Mutating a minibinder against a Shewanella AAA family ATPase

The target, an AAA family ATPase from Shewanella or possibly one domain of it: MLNRFSGNSLFILDEPEASLSPTRQMTFMATINQLIQKNSQFIIATHSPILLSYPNSTIYRVSEDGFNLINYEETDAYQITQAFLKNPNRMFRELFK

The starting binder, 63 residues long: MEEFVAFFGSRDPEDLRKIPPAKSRREALREAAKVVLRERPLPPFVVGDDDGSLADELIEEAQ

Predicted starting complex, target first:
């Protein structure tokens, strides 16, 4: 998606991970990093635990109360993904009651 | 609705505190982008915009 841009831009991405495998999300992050080094800024709406993990990103939870600063490890994307990877059977017991 | 908006490449988190509340993901992107454009004019490019209306608005804001 971004491979044709040279930098010096503001990119506004609305759930760009929706059609990307985890591997493609990693490649996408590398492209984002290259563009950031070329004077670009990104604003990304996402639930991807891969994209949200980008180092030194500033993450806001957006709700009825506005924008609230949140740490990556506090996002439901991270918490739920980590919980599933740690013990999927425990998660299934809660889901399939 | 609970959504997450992440900022990559920002140099000044204090600018991001001026973003007004938003009731939707799209409104959140719009308001955040307007704040960034006012502080640091850059050509905006929008991905995932179904009808292109957000892109059109931000291009006008950047002029």
């Amino acid at each position: 998606m971004l491979n044709r841009f040279s930098g010096n831009s503001l990119f506004i991405l609305d759930e760009p991970e929706a059609s990307l495998s985890p591997t493609r999300q990693m490649t996408f992050m590398a492209t984002i990093n290259q563009l950031i080094q070329k004077n670009s800024q990104f604003i990304i709406a996402t639930h991807s635990p891969i994209l949200l993990s980008y180092p030194n990103s500033t993450i806001y939870r957006v709700s009825e109360d506005g924008f609230n600063l949140i740490n990556y490890e506090e996002t439901d994307a991270y918490q739920i993904t980590q919980a599933f990877l740690k013990n999927p059977n425990r998660m299934f017991r809660e889901l399939f009651k | 609705m609970e959504e997450f908006v992440a900022f990559f490449g920002s140099r000044d988190p204090e600018d991001l505190r001026k973003i007004p509340p938003a009731k939707s993901r799209r409104e959140a992107l719009r308001e955040a982008a307007k704040v960034v454009l006012r502080e640091r004019p850059l050509p905006p490019f929008v991905v995932g915009d179904d009808d292109g209306s957000l892109a059109d608005e931000l291009i006008e804001e950047a002029q």

The site is built around the target's β-strands. The binder's first strand (E3 to F8) pairs with target F42 to T46 on one side and T58 to V62 on the other, while its second strand runs alongside target L10 to I12. Its first helix covers a hydrophobic surface of target L10, I12, I43, V62 and F67, and binder R25 forms salt bridges with target D14 and E15. All structures and binding outcomes here are computed, not measured. Mutations always refer to the binder.

1. With L16S and A32L, the modelled complex seems more loosely bound than the starting one. Binder loop residue L16 rests against target Y60, and serine gives up that contact. In the first helix, L32 keeps alanine's contact with target I43 and also reaches Y60 and F67. The added packing may not repay the loss, or the leucine may itself crowd the helix.

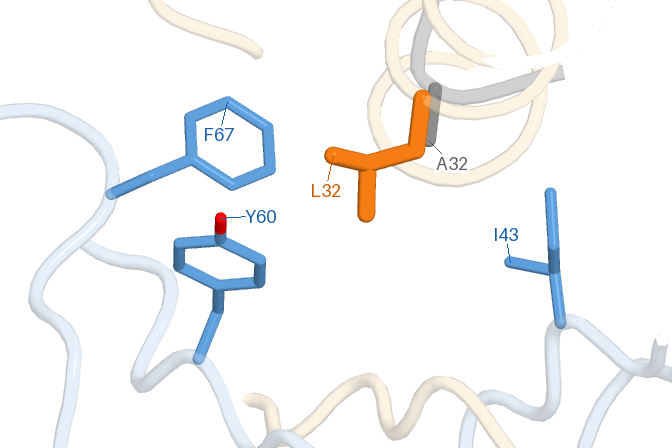
A32L beside target I43, Y60 and F67, with the old side chain gray, the new one orange and target residues blue. In every panel, a dashed line is a polar contact in that particular model; the discussion ignores those that don't recur across predictions.

2. When it comes to L16W and A28M, predicted binding gets much worse. The variant cannot be placed reliably on the target, so there are no new contacts to read. Binder L16 originally lies against target Y60, and A28 against target V62 and F67; plausibly one or both spaces are too tight for the larger replacement.

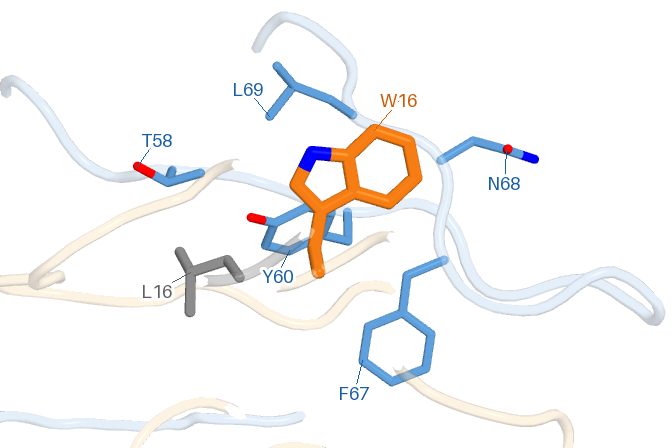
L16W with target T58, Y60, F67, N68 and L69.

3. For L37D and F45Y, the predicted binding outlook is negative. Binder L37, in the first helix, covers target L10, whereas the charged aspartate finds no lasting partner. In the second strand, F45 lies against target F5, S9 and F11 and pairs with the backbone of L10 and I12; tyrosine only leans on L10. Either loss could be responsible.

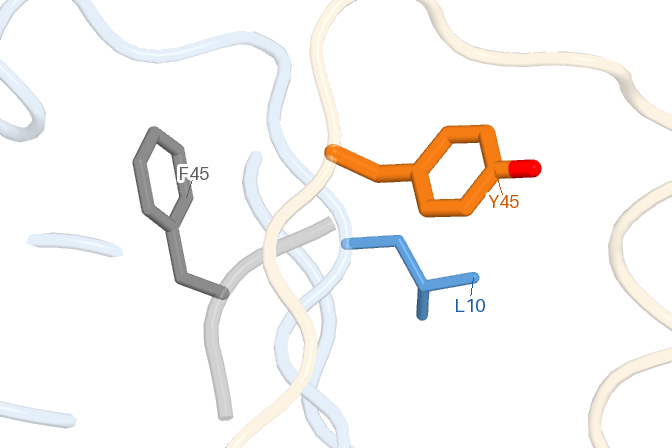
F45Y near target L10, with the old binder superimposed on the new pose.

4. The computed effect of F4V and F8I on binding is favorable. Both sit in the first strand. V4 touches just target L52 and Y60, where phenylalanine reached widely, including I59, R61 and I70. I8 stays in the hydrophobic pocket around target I32, I36 and Y54, and its backbone gains a hydrogen bond to target Q41. The preference of β-branched residues for strands may outweigh the lost bulk, though neither mutation can be credited alone. This becomes the best design so far, and both mutations carry forward.

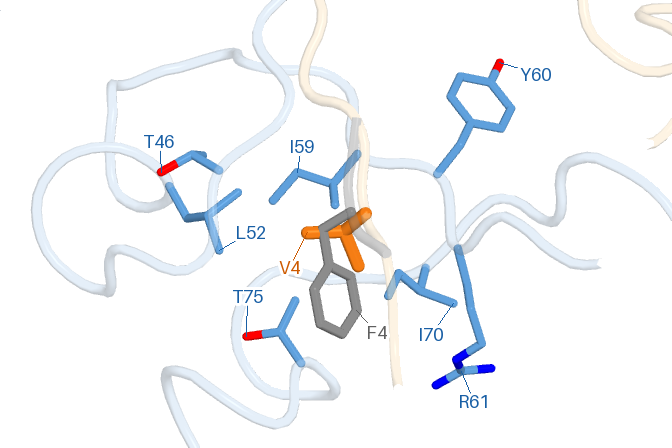
F4V among target T46, L52, I59, Y60, R61, I70 and T75.

5. G9T and V47A bring a large predicted loss in complex formation relative to variant 4. Binder loop residue G9 only grazes the target, while threonine settles against target Q41. V47 pairs with the backbone of target I12 and D14 and touches L13, but A47 pairs with L10 and I12 and touches F11. This suggests that the second strand has slipped by two residues.

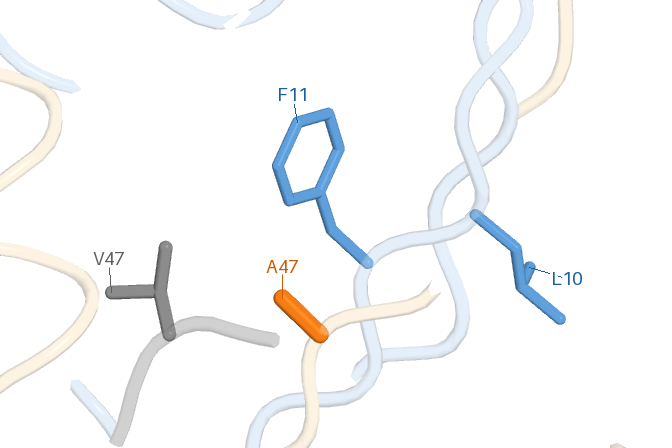
V47A near target L10 and F11, with the old binder overlaid on the new pose.

6. With V5K and L29A, the predicted complex seems far more loosely bound. No dependable binding geometry emerges. Beforehand, binder V5 pairs with the backbone of target Y60, and L29 reaches from the first helix to target I12, D14, I43 and A45. Putting a charge into the paired strand, hollowing out the packing beneath the helix, or both could undo the site.

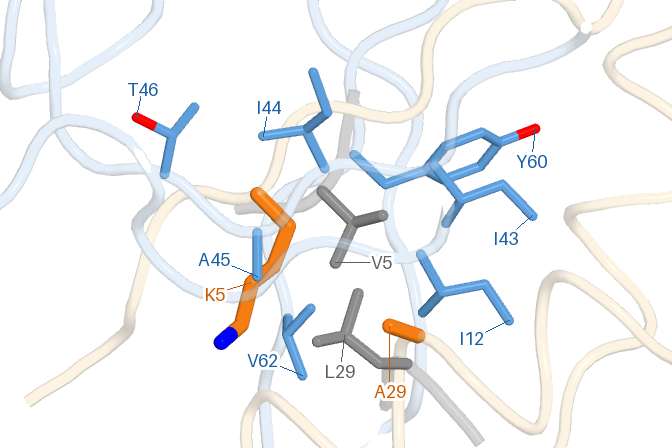
V5K and L29A with target I12, I43 to T46, Y60 and V62.

7. As for A22W and L54V, modelled binding gets much worse. Binder loop position 22 only skims the target near S63 with either side chain. In the second helix, V54 picks up target L13, where leucine had no stable contact. Binder P43 and F45 both lose their backbone bonds to target L10, which may be the real cost, though the local contacts do not explain why.

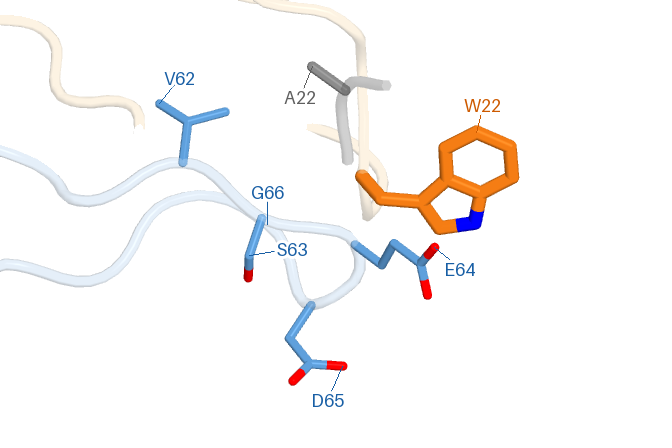
A22W beside target V62, S63, E64, D65 and G66.

8. The computed outlook for G9T with F45R is strongly negative. This time T9 touches target I36. R45 keeps the backbone bond to target L10 but loses the one to I12, along with the ring's packing against target F5 and F11. A flexible, charged side chain is probably a poor partner for that aromatic patch, although G9T may contribute.

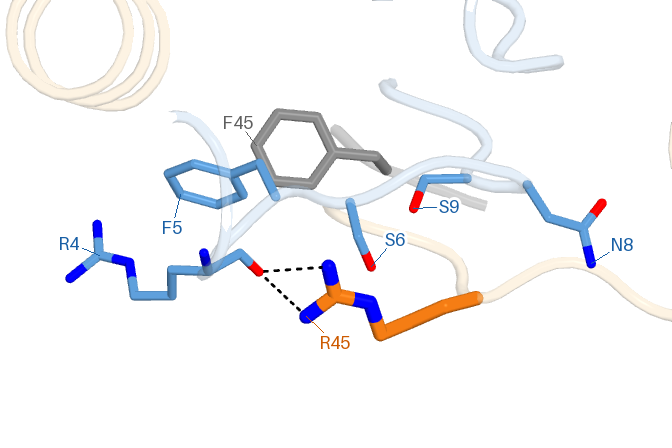
F45R near target R4, F5, S6, N8 and S9, with the old binder superimposed on the new pose.

9. The predicted effect of A28W and V47K is severely detrimental. W28 meets the same target residues as alanine, V62 and F67, but nearby binder A32 loses target I43, as though the indole were propping up the helix. K47 leaves target L13 for F5 and F11 and pairs with L10 and I12, repeating the apparent slip of variant 5.

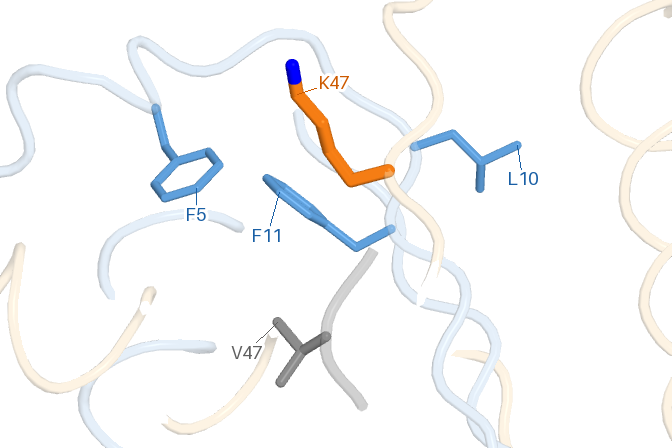
V47K near target F5, L10 and F11, with the old binder overlaid on the new pose.

10. For P21H and R26H, the expected consequence for complex formation is a large loss. Binder P21 lies along the target's E64 to G66 loop; histidine contacts only E64, hydrogen bonding to its backbone. In the first helix, H26 bonds to target D14, where arginine had no regular partner. The new bonds do not account for the result, but losing proline's rigidity and fit might.

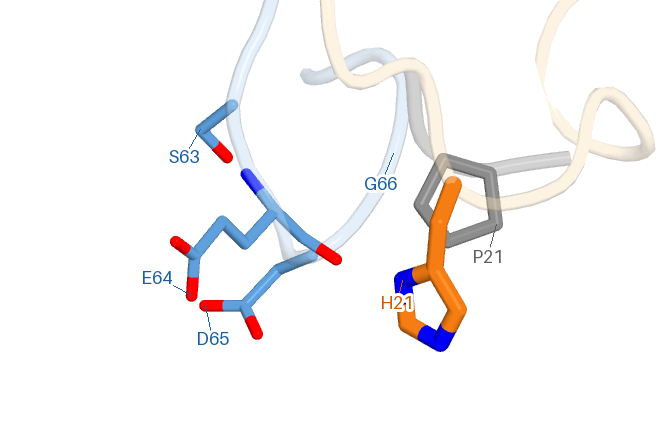
P21H beside target S63, E64, D65 and G66.

11. With A32V and F45M, the complex seems much more loosely bound in the model. V32 touches target I43 and F67, just as alanine does in the best design so far. M45 rests on target I12, abandoning F5, F11 and the backbone pairing with L10 and I12. Hydrophobicity alone appears insufficient at position 45, though extra bulk at 32 could also matter.

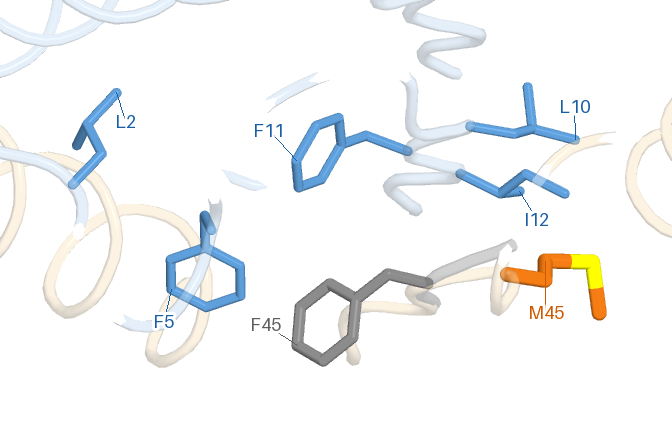
F45M with target L2, F5, L10, F11 and I12.

12. Turning to V4F and V46W, predicted binding gets worse. Restoring F4 recovers its broad contacts, but binder E2 loses its hold on target T75 and D76, which the ring now touches. V46 sits against target I12, whereas W46 touches F11 and takes the backbone bonds to L10 and I12 normally made by binder F45, suggesting a one-residue shift. Either mutation could carry the penalty.

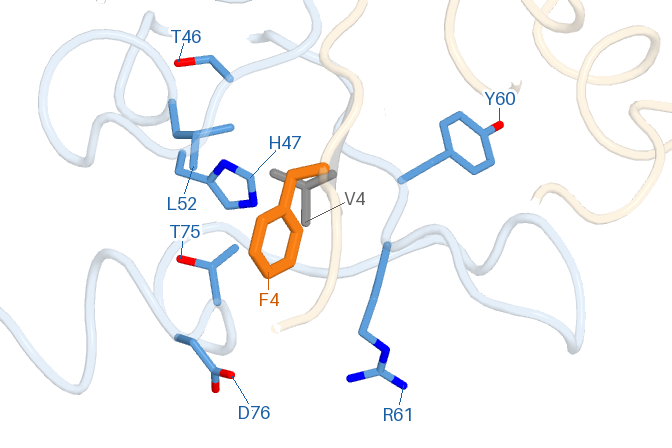
V4F among target T46, H47, L52, Y60, R61, T75 and D76.

13. A28I and G48R give a negative modelled binding outlook. I28 finds no partners beyond alanine's target V62 and F67. Binder loop residue G48 only brushes target D14, while arginine lies on target I12. Elsewhere, binder I8 and S10 lose their hydrogen bonds to target Q41. Crowding beneath the helix or losing glycine's flexibility may disturb the fit.

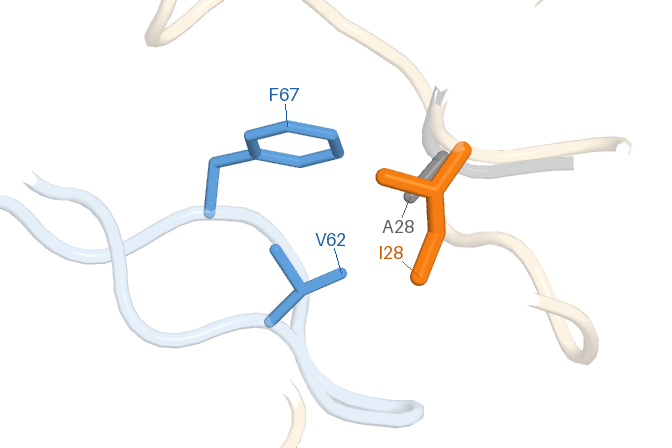
A28I against target V62 and F67.

14. The effect of S10L and A32I on computed binding is strongly detrimental. In the loop after the first strand, the S10 backbone bonds to target Q41, which leucine hardly reaches, and binder I8 loses its bond to Q41 too. Isoleucine at 32 adds volume against the same target I43 and F67, consistent with a space that alanine already fills.

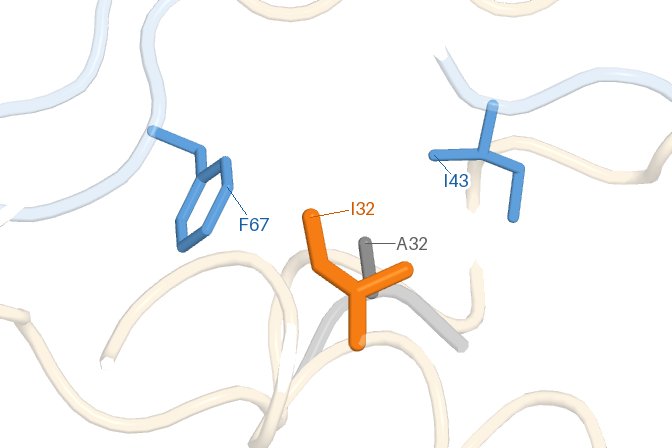
A32I against target I43 and F67.

15. R11H and R40T mean a large loss for predicted complex formation. Both are in binder loops. H11 gains a hydrogen bond to target T58, where arginine had no persistent contact. T40 drops arginine's bonds to target N39 and Q41, presumably because it is too short. The backbone bond to target L10 also passes from binder P43 to P44, another sign of altered strand pairing.

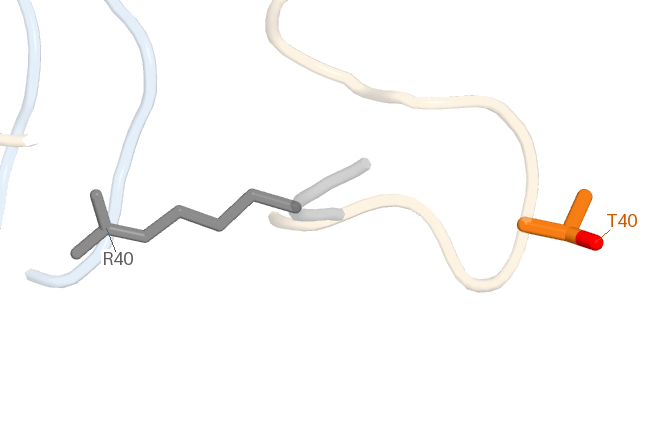
R40T with the old binder superimposed on the new pose and no target residue near enough to draw.

16. With V4I and L42I, the computed complex seems far more loosely bound. I4 keeps target L52, trades Y60 for R61 and gains a backbone bond to T46. Just before the second strand, binder L42 nestles against target N8, S9 and L10; isoleucine holds none of them, and neighboring P43 loses its bond to target L10. Position 42 therefore looks the likelier cause.

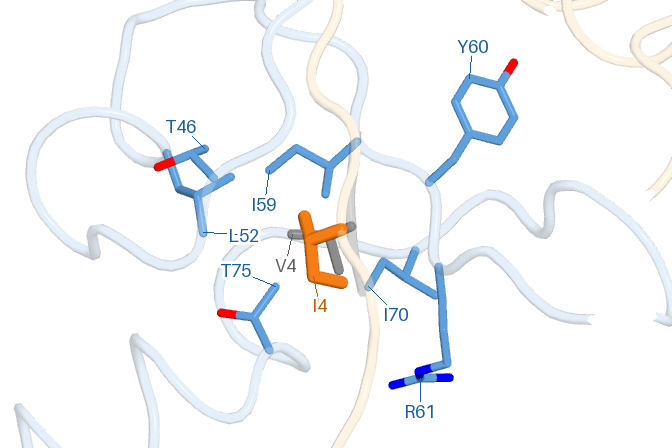
V4I among target T46, L52, I59, Y60, R61, I70 and T75.

17. When it comes to P43R and V47S, predicted binding gets better. R43 keeps the backbone bond to target L10 and adds one to N8, probably because it has the amide hydrogen that proline lacks. S47 gives up packing on target L13 but stays paired with I12 and hydrogen bonds to the backbone of D14, while binder L54 now covers L13. The pairing is extended without slipping, although the two contributions cannot be separated. Both mutations are kept.

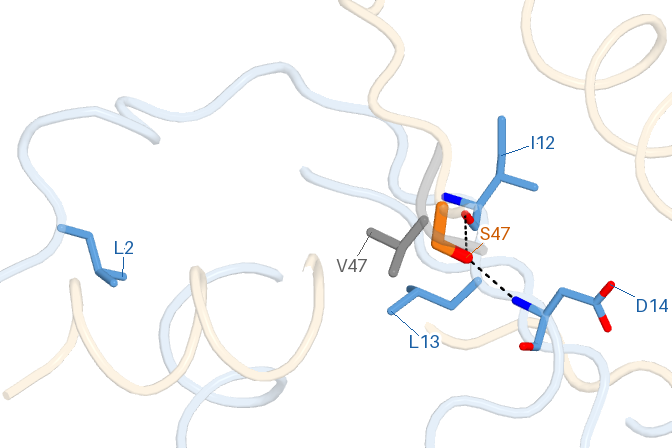
V47S with target L2, I12, L13 and D14.

The best design overall is variant 17, carrying F4V, F8I, P43R and V47S. Its interface is confidently modelled, and it is predicted to bind far better than the starting design.

Its sequence: MEEVVAFIGSRDPEDLRKIPPAKSRREALREAAKVVLRERPLRPFVSGDDDGSLADELIEEAQ

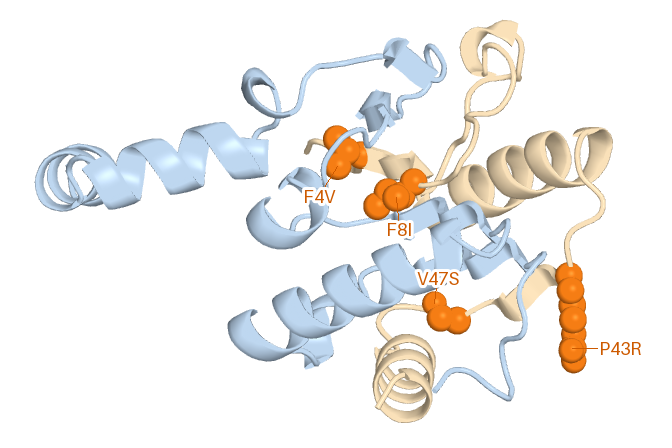
The whole final complex, with the target pale blue, the binder pale orange and side chains that differ from the start as orange spheres.

The predictions favor a binder that extends the target's sheet and stays in register. Because mutations come in pairs, preferences at single positions remain inferences. In the first strand, the favored combination is β-branched and hydrophobic: V4 against target L52 and Y60, and I8 against target I32 and Y54. In and around the second strand, the models favor leucine at 42, a backbone donor at 43, phenylalanine at 45 against target F5 and F11, valine at 46, and a small hydrogen-bonding side chain at 47 near target D14.

The first helix fares best with alanines at 28 and 32, leucines at 29 and 37 over the hydrophobic sheet, and the unmutated R25 facing target D14 and E15. In the loops, L16 covers target Y60, P21 fits target E64 to G66, and R40 reaches target N39 and Q41. In the final model the second helix also contributes, with L54 and L58 on target F5, A55 and I59 on target F28, and acidic residues meeting target R4 and R24.

The predictions argue against enlarging binder positions 28 and 32, putting charge at 5, 37 or 45, trimming the leucines at 16 and 29, and making any change that slides the second strand, even if it creates new contacts.